# Antibody variants against a Streptomyces killer toxin-like protein

The target was the Streptomyces killer toxin-like beta/gamma crystallin domain-containing protein from Actinomycetes.

Target sequence: MVLSALTTLAAAASLTVATTPQASAITQVTCGVRDDFALVYGHRLSDGDVDASYCWANAGETTWSGGYGLGWMHQLSSGNNVVQWHGDGRWQPDTPIAKWTIYSFPSFPGGVRIDGIKIY

Starting antibody Fv, numbered sequentially along each chain: VH: QVQLQQSGPRLVRPSQTLSLTCAISGDSISTIIDIKNWIRQSPSRGLEWLGYTALQDRLYNDYAVSVKSRITVNPDTSRNQFTLQLNSVTPEDTALYYCARRDFFNPKDYWGQGTLVTVSS VL: QSALTQPASVSGSPGQSITISCTGTSSDIGDTDVVSWYQQHPDKAPKVLLYYVSNRASGVSSRFSGSKSGNTASLTISGLQAEDQADYHCSSSEGNGKLVFGGGTKLTVL

The predicted pose of the binder on its target:
């Protein structure tokens, strides 16, 4: 009685997923009653007449296309963040906005262009 | 100009409910974060925050631990008002009661005139 | 709820500078920048002077300034004037909307 053992050599390609510590990505969040988020008060590019508050948390940057997204900014509050906004093809201001700073744009009553936010 | 006008009784008996109303008038206020507070002041405790209401995407409320079991603060958006109800009052609830609100982008608090409420038999 | 600690009274002469302290815990003061100062004259509602530690409210004189170090916030009034005689209150929040007040400080201008 002969027992043949079939040894299958599985080439284990160890897929070591390199787990770097993942910082939370920048995320749009509900503003609620928090004043520590990065907050933009503005309106959509396409319609322009309904102002709303938009909030972000965590470091990173995000941009969005035109159309139905936030397009015009009237005011910005940095909260507990150092921030820049993207508009007219550049990140601005050159010196990022310090924590607990409120920006208004009195020379631009219709607002300034915005299509991105960056939290340091 | 934004004005906060308070109304309600000035004398309340022990064990009853204290109810105060704050009416907001003047120019339209920002459509952003707007926190409507009740605060009281007494010689023994100074200024004491009681609670807030804020109407954003939904209703948000929170209250001071010392009164949380007895207090309700509610908006009345149809009348541009908000209210305080404090149940089961005792003489220690005797105080000058203020309503106040904070506009997020114009961080100037707006305060009512104050209502001195006495709780006694 | 915890109270912030302020001196009960301070005094100064016209033209001098005075400082009022407001001490709490790390959660009340140290780890938050949501710290405000209020001025209250007799029979009047409090009026905000400073918010976010050092930002002056609209119309408030530059004689009023604020700072924070560790668990202590400070209000400084320079060039003291007779109309500065009032009660001064500090408040804090962890950014969650709940407020804590200090016990208040009576400023006497001599």

All structures and binding effects described here were computed, not measured.

## Heavy D57K

The first candidate reversed the charge of heavy D57, a CDR-H2 aspartate that only grazed target T30. It ranked worse than the starting design, which remained the baseline. The lysine variant could not be placed reliably on the target, and the aspartate's faint contact did little to explain the drop.

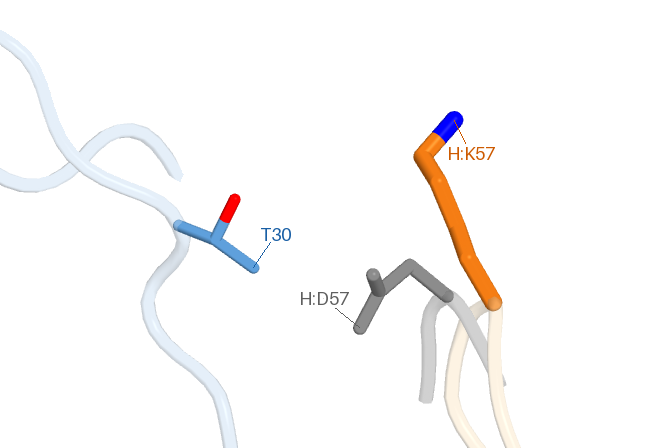
Heavy D57K overlaid on the baseline pose near target T30, with the old side chain in gray, the new one in orange and the target in blue. Throughout, dashed lines are the polar contacts of just the one model drawn; some don't hold up in repeat predictions, and the text doesn't count them.

## Heavy R102I

Heavy R102, in CDR-H3, formed a salt bridge with target D35. Replacing it with isoleucine decreased predicted affinity. No dependable pose emerged, but the likely cost was the charge pair, since a short hydrocarbon side chain has little to offer a carboxylate.

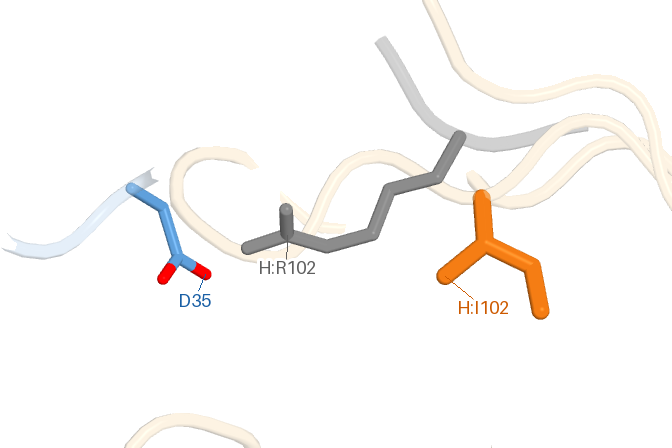
Heavy R102I overlaid on the baseline pose beside target D35.

## Heavy A54Y

This mutation put a large aromatic ring at heavy A54, a CDR-H2 position that brushed target V33. The calculation disfavored it and left the binding geometry uncertain. A site that accommodated a methyl group may have lacked room for tyrosine.

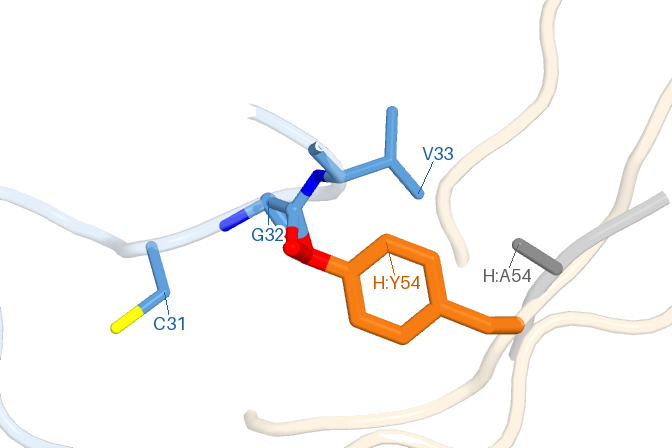
Heavy A54Y with target C31, G32 and V33.

## Heavy Q56W

Also in CDR-H2, heavy Q56 rested against target G32. With tryptophan in its place, the candidate ranked far better and became the baseline.

Heavy W56 lay against both G32 and V33 of the target. Elsewhere, heavy I33 gained contact with target Y41, and light G97 formed a backbone-to-backbone hydrogen bond with target V33. Glycine leaves a loop's main chain accessible, and the broad, flat indole probably covered this stretch better than a flexible glutamine could.

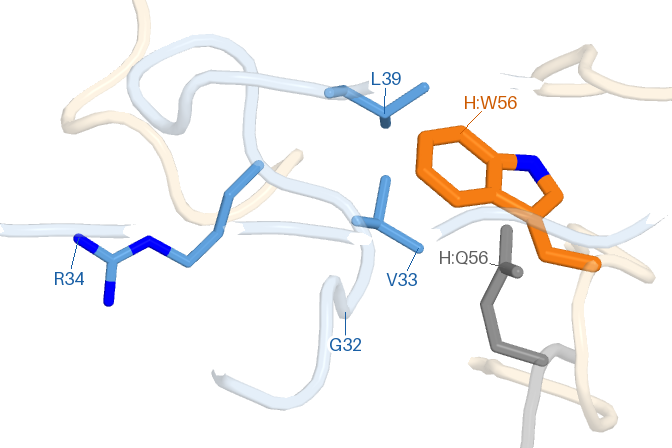
Heavy Q56W with target G32, V33, R34 and L39.

## Light N55L

Light N55, in CDR-L2, made a hydrogen bond to the backbone of target W100. Leucine, similar in size but nonpolar, was predicted to be very damaging here.

The new side chain only skimmed target W100, and heavy P107 lost its contact with target I102. Leucine's side chain cannot form hydrogen bonds, so it probably gave up a useful polar interaction for very little packing.

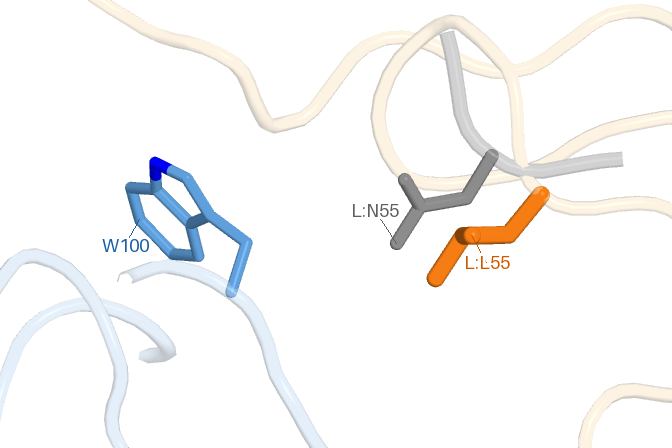
Light N55L beside target W100.

## Heavy Y52I

The next candidate substituted isoleucine for heavy Y52, a CDR-H2 residue that leaned on target V33. Predicted affinity decreased sharply, and no trustworthy pose was found. Hydrophobicity alone seemed insufficient, perhaps because the tyrosine's reach and flat shape were needed to meet the valine.

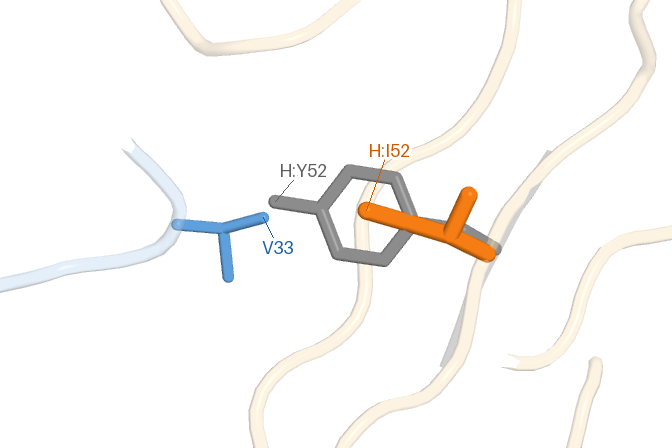
Heavy Y52I superimposed on the baseline pose with target V33.

## Light N55Y

Light N55, with its hydrogen bond to the target W100 backbone, was next changed to tyrosine. This candidate ranked worse than the baseline.

The tyrosine made only marginal contact with target W100. Heavy I33 picked up target L39 and heavy D57 engaged target C31, but heavy P107 parted from target I102 and light V34 from target W100. As with leucine, the likely problem was the missing hydrogen bond, for which asparagine's short amide seemed well placed.

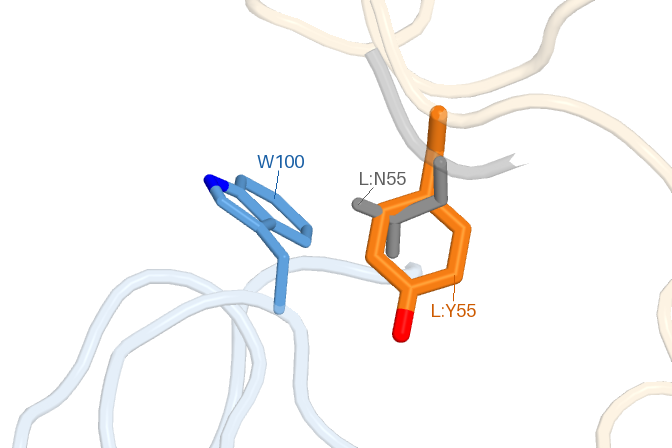
Light N55Y beside target W100.

## Heavy D57K alongside heavy W56

The charge reversal at heavy D57 was repeated on the baseline carrying heavy W56, where the aspartate still scarcely reached target T30. The calculation strongly disfavored it. Again there was no reliable pose to show why, although the agreement between backgrounds suggested a preference for aspartate's charge or compact shape.

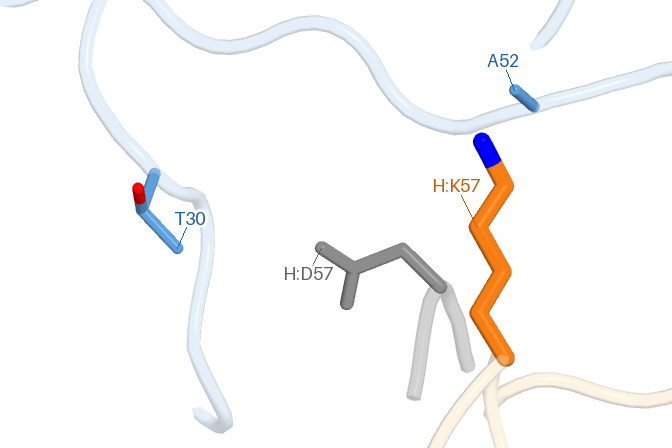
Heavy D57K overlaid on the baseline pose with target T30 and A52.

## Heavy F104L

Heavy F104, in CDR-H3, sat against target D35, L39 and S77. Trimming it to leucine was predicted to be advantageous, and the mutation joined heavy Q56W in the baseline.

Leucine kept the contacts with target L39 and S77 but not D35. Meanwhile, heavy W56 gained contacts with target R34, D35 and L39, and heavy P107 lost target I102. The smaller side chain may have made room for the tryptophan to settle further in, so the benefit could have come through a neighbor.

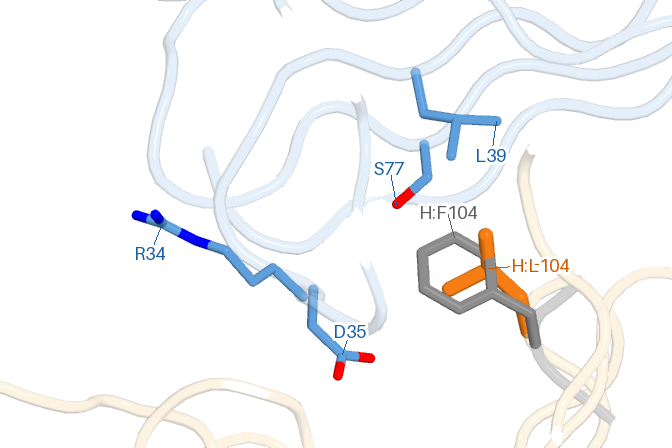
Heavy F104L with target R34, D35, L39 and S77.

## Heavy D57S

In the updated baseline, heavy D57 touched target C31 and hydrogen-bonded to the backbone of target C31 and G32. A serine at this position ranked far worse. Its pose was unresolved, but the shorter, neutral side chain probably could not reproduce those bonds. Together with the lysine candidates, this suggested that simply being polar was not enough.

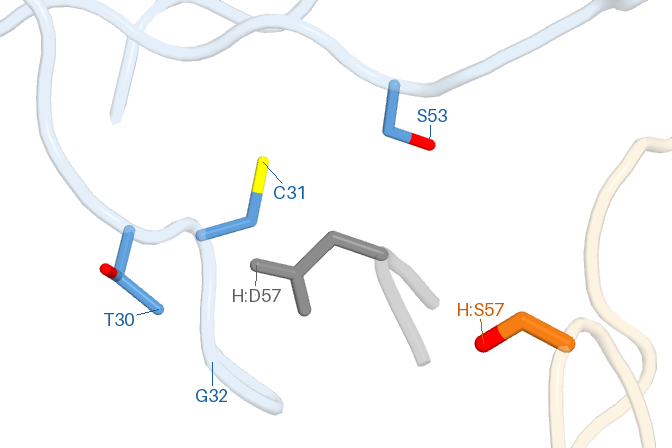
Heavy D57S superimposed on the baseline pose with target T30, C31, G32 and S53.

## Heavy R102H

This candidate placed histidine at heavy R102, the salt-bridge partner of target D35. Predicted affinity decreased steeply, and the complex could not be modelled with confidence. Histidine is shorter than arginine and mostly uncharged at neutral pH, so, like isoleucine, it presumably could not sustain the bridge.

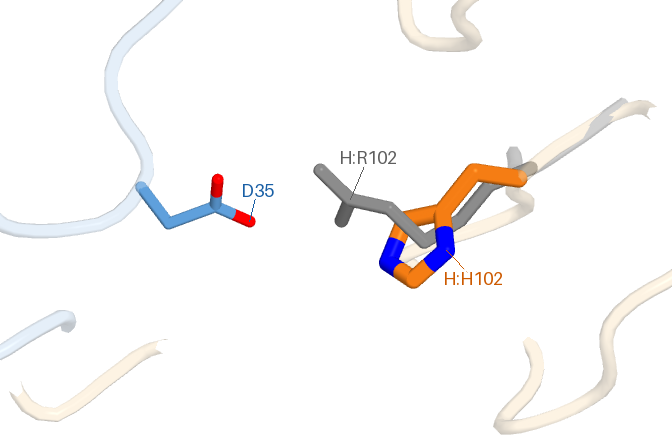
Heavy R102H overlaid on the baseline pose beside target D35.

## Heavy W56Y

Heavy W56, which now spanned target V33, R34, D35 and L39, was exchanged for tyrosine. The mutation was predicted to be highly damaging.

Tyrosine lay on target G32 and hydrogen-bonded to its backbone. Light Y52 gained target I102, but heavy I33 lost target Y41, heavy A54 lost target V33, and heavy D57 no longer bonded to the target C31 backbone. A single ring was apparently too small to cover the surface that the indole had occupied.

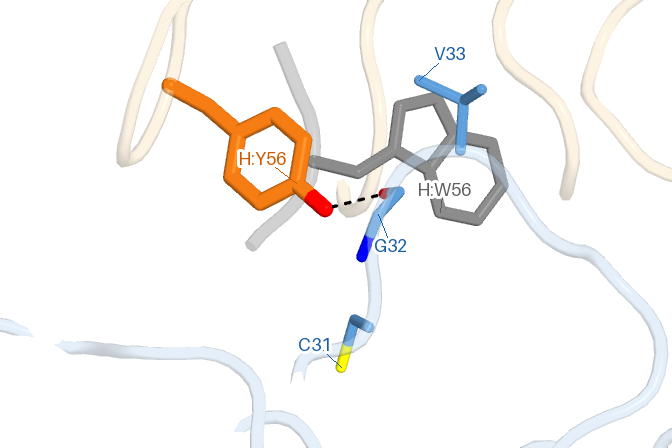
Heavy W56Y with target C31, G32 and V33, with the baseline binder overlaid on the new pose.

## Heavy F105L

Heavy F105, in CDR-H3, nestled among the target's strand residues L39, Y41, Q75, L76, S77 and I102. Changing it to leucine was heavily disfavored by the calculation.

Leucine retained only target L39, Y41 and Q75. Heavy P107 regained target I102, while heavy A54 lost target V33 and heavy W56 lost target R34 and D35. The substitution that had helped at heavy position 104 thus had the opposite predicted effect next door, probably because this wider patch needed the whole ring.

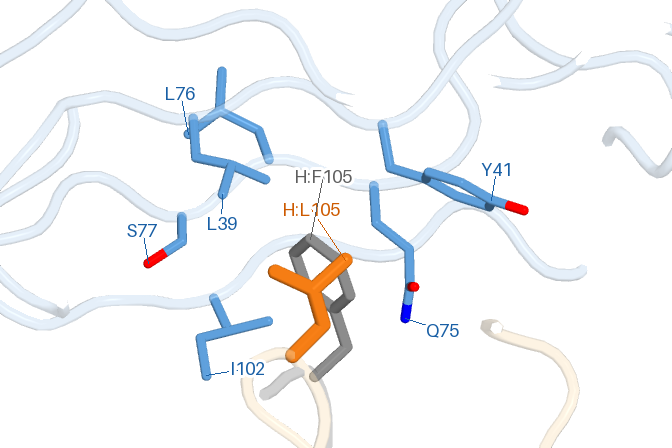
Heavy F105L with target L39, Y41, Q75, L76, S77 and I102.

## Heavy I33V

In CDR-H1, heavy I33 pressed against target Y41. Shortening it to valine increased predicted affinity, and this candidate became the baseline.

Heavy V33 still met target Y41, so the contacts did not explain the gain. Valine keeps isoleucine's branched, nonpolar character with one carbon fewer and may simply have fitted more comfortably.

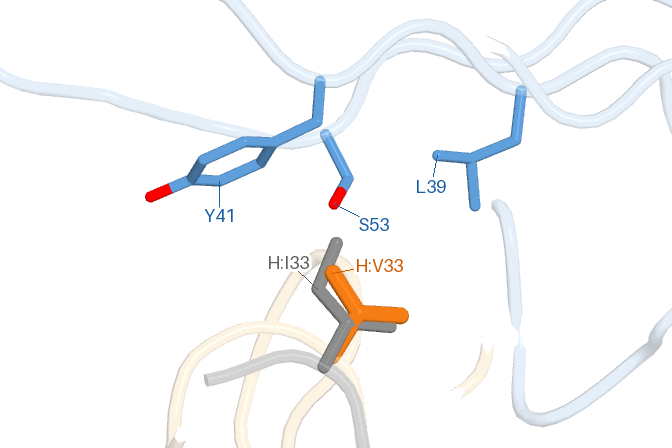
Heavy I33V with target L39, Y41 and S53.

## Light T32H

Light T32, in CDR-L1, had no persistent contact with the target. Histidine was predicted to be tolerated there, ranking about level with the baseline, and was not carried forward. It made no lasting contact either, which probably explained the indifference.

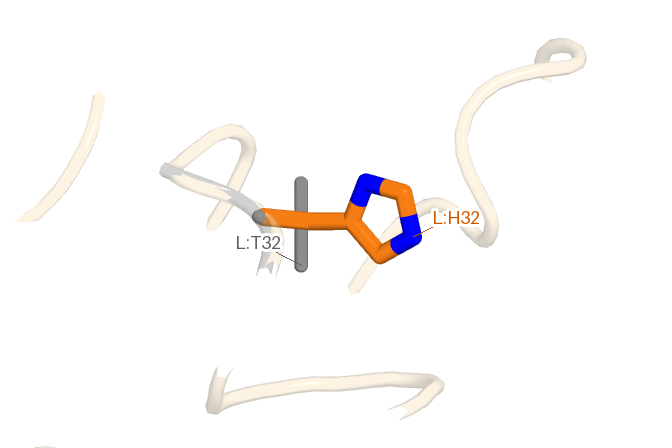
Light T32H, with no target residue near enough to be drawn.

## Heavy W56N

Asparagine replaced heavy W56, removing the indole that lay across target V33, R34, D35 and L39. The candidate ranked far worse.

The pose shifted, and the asparagine hydrogen-bonded to the target G32 backbone. Heavy L104 gained target D35 and light Y52 gained target I102. However, heavy V33 lost target Y41, heavy A54 lost target V33, and heavy D57 lost its bond to target C31. As with tyrosine, a new hydrogen bond seemed a poor trade for broad packing.

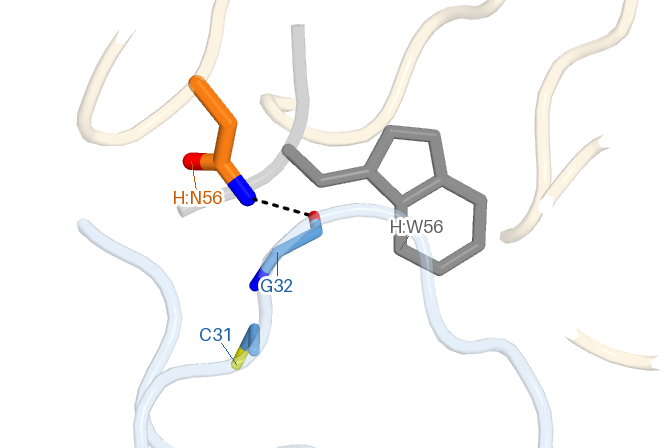
Heavy W56N with target C31 and G32, with the baseline binder overlaid on the new pose.

## Heavy I33V/Q56W/F104L

The best design overall carried heavy I33V/Q56W/F104L with an unchanged light chain. It ranked far better than the start, and its interface was predicted with confidence.

Final sequence: VH: QVQLQQSGPRLVRPSQTLSLTCAISGDSISTIVDIKNWIRQSPSRGLEWLGYTALWDRLYNDYAVSVKSRITVNPDTSRNQFTLQLNSVTPEDTALYYCARRDLFNPKDYWGQGTLVTVSS VL: QSALTQPASVSGSPGQSITISCTGTSSDIGDTDVVSWYQQHPDKAPKVLLYYVSNRASGVSSRFSGSKSGNTASLTISGLQAEDQADYHCSSSEGNGKLVFGGGTKLTVL

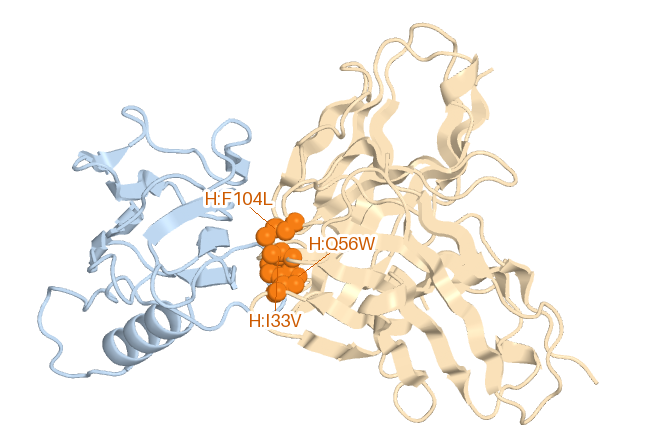
The whole final complex, with the target in pale blue, the binder in pale orange and the side chains that differ from the start as orange spheres.

## What this target wants from a binder

Along the target loop from C31 to D35, the predictions favored broad aromatic packing backed by specific polar contacts. Tryptophan at heavy 56 outranked glutamine, tyrosine and asparagine, while tyrosine at heavy 52 and a small alanine at heavy 54 suited target V33. Aspartate was preferred at heavy 57, where it bonded to the loop's backbone, and arginine at heavy 102, where it paired with target D35.

On the target strands around L39, Y41 and S77, the calculation favored nonpolar side chains sized to each site: phenylalanine at heavy 105, the smaller leucine at heavy 104 and valine at heavy 33. At target W100, it preferred a hydrogen-bonding asparagine at light 55. Light D33 and light Y52 also contacted that tryptophan, though neither was varied.

The changes to avoid, according to these predictions, were removing the salt bridge, replacing the side chains that bonded to the target's backbone, adding bulk at heavy 54, and shrinking the aromatic residues at heavy 52, 56 or 105.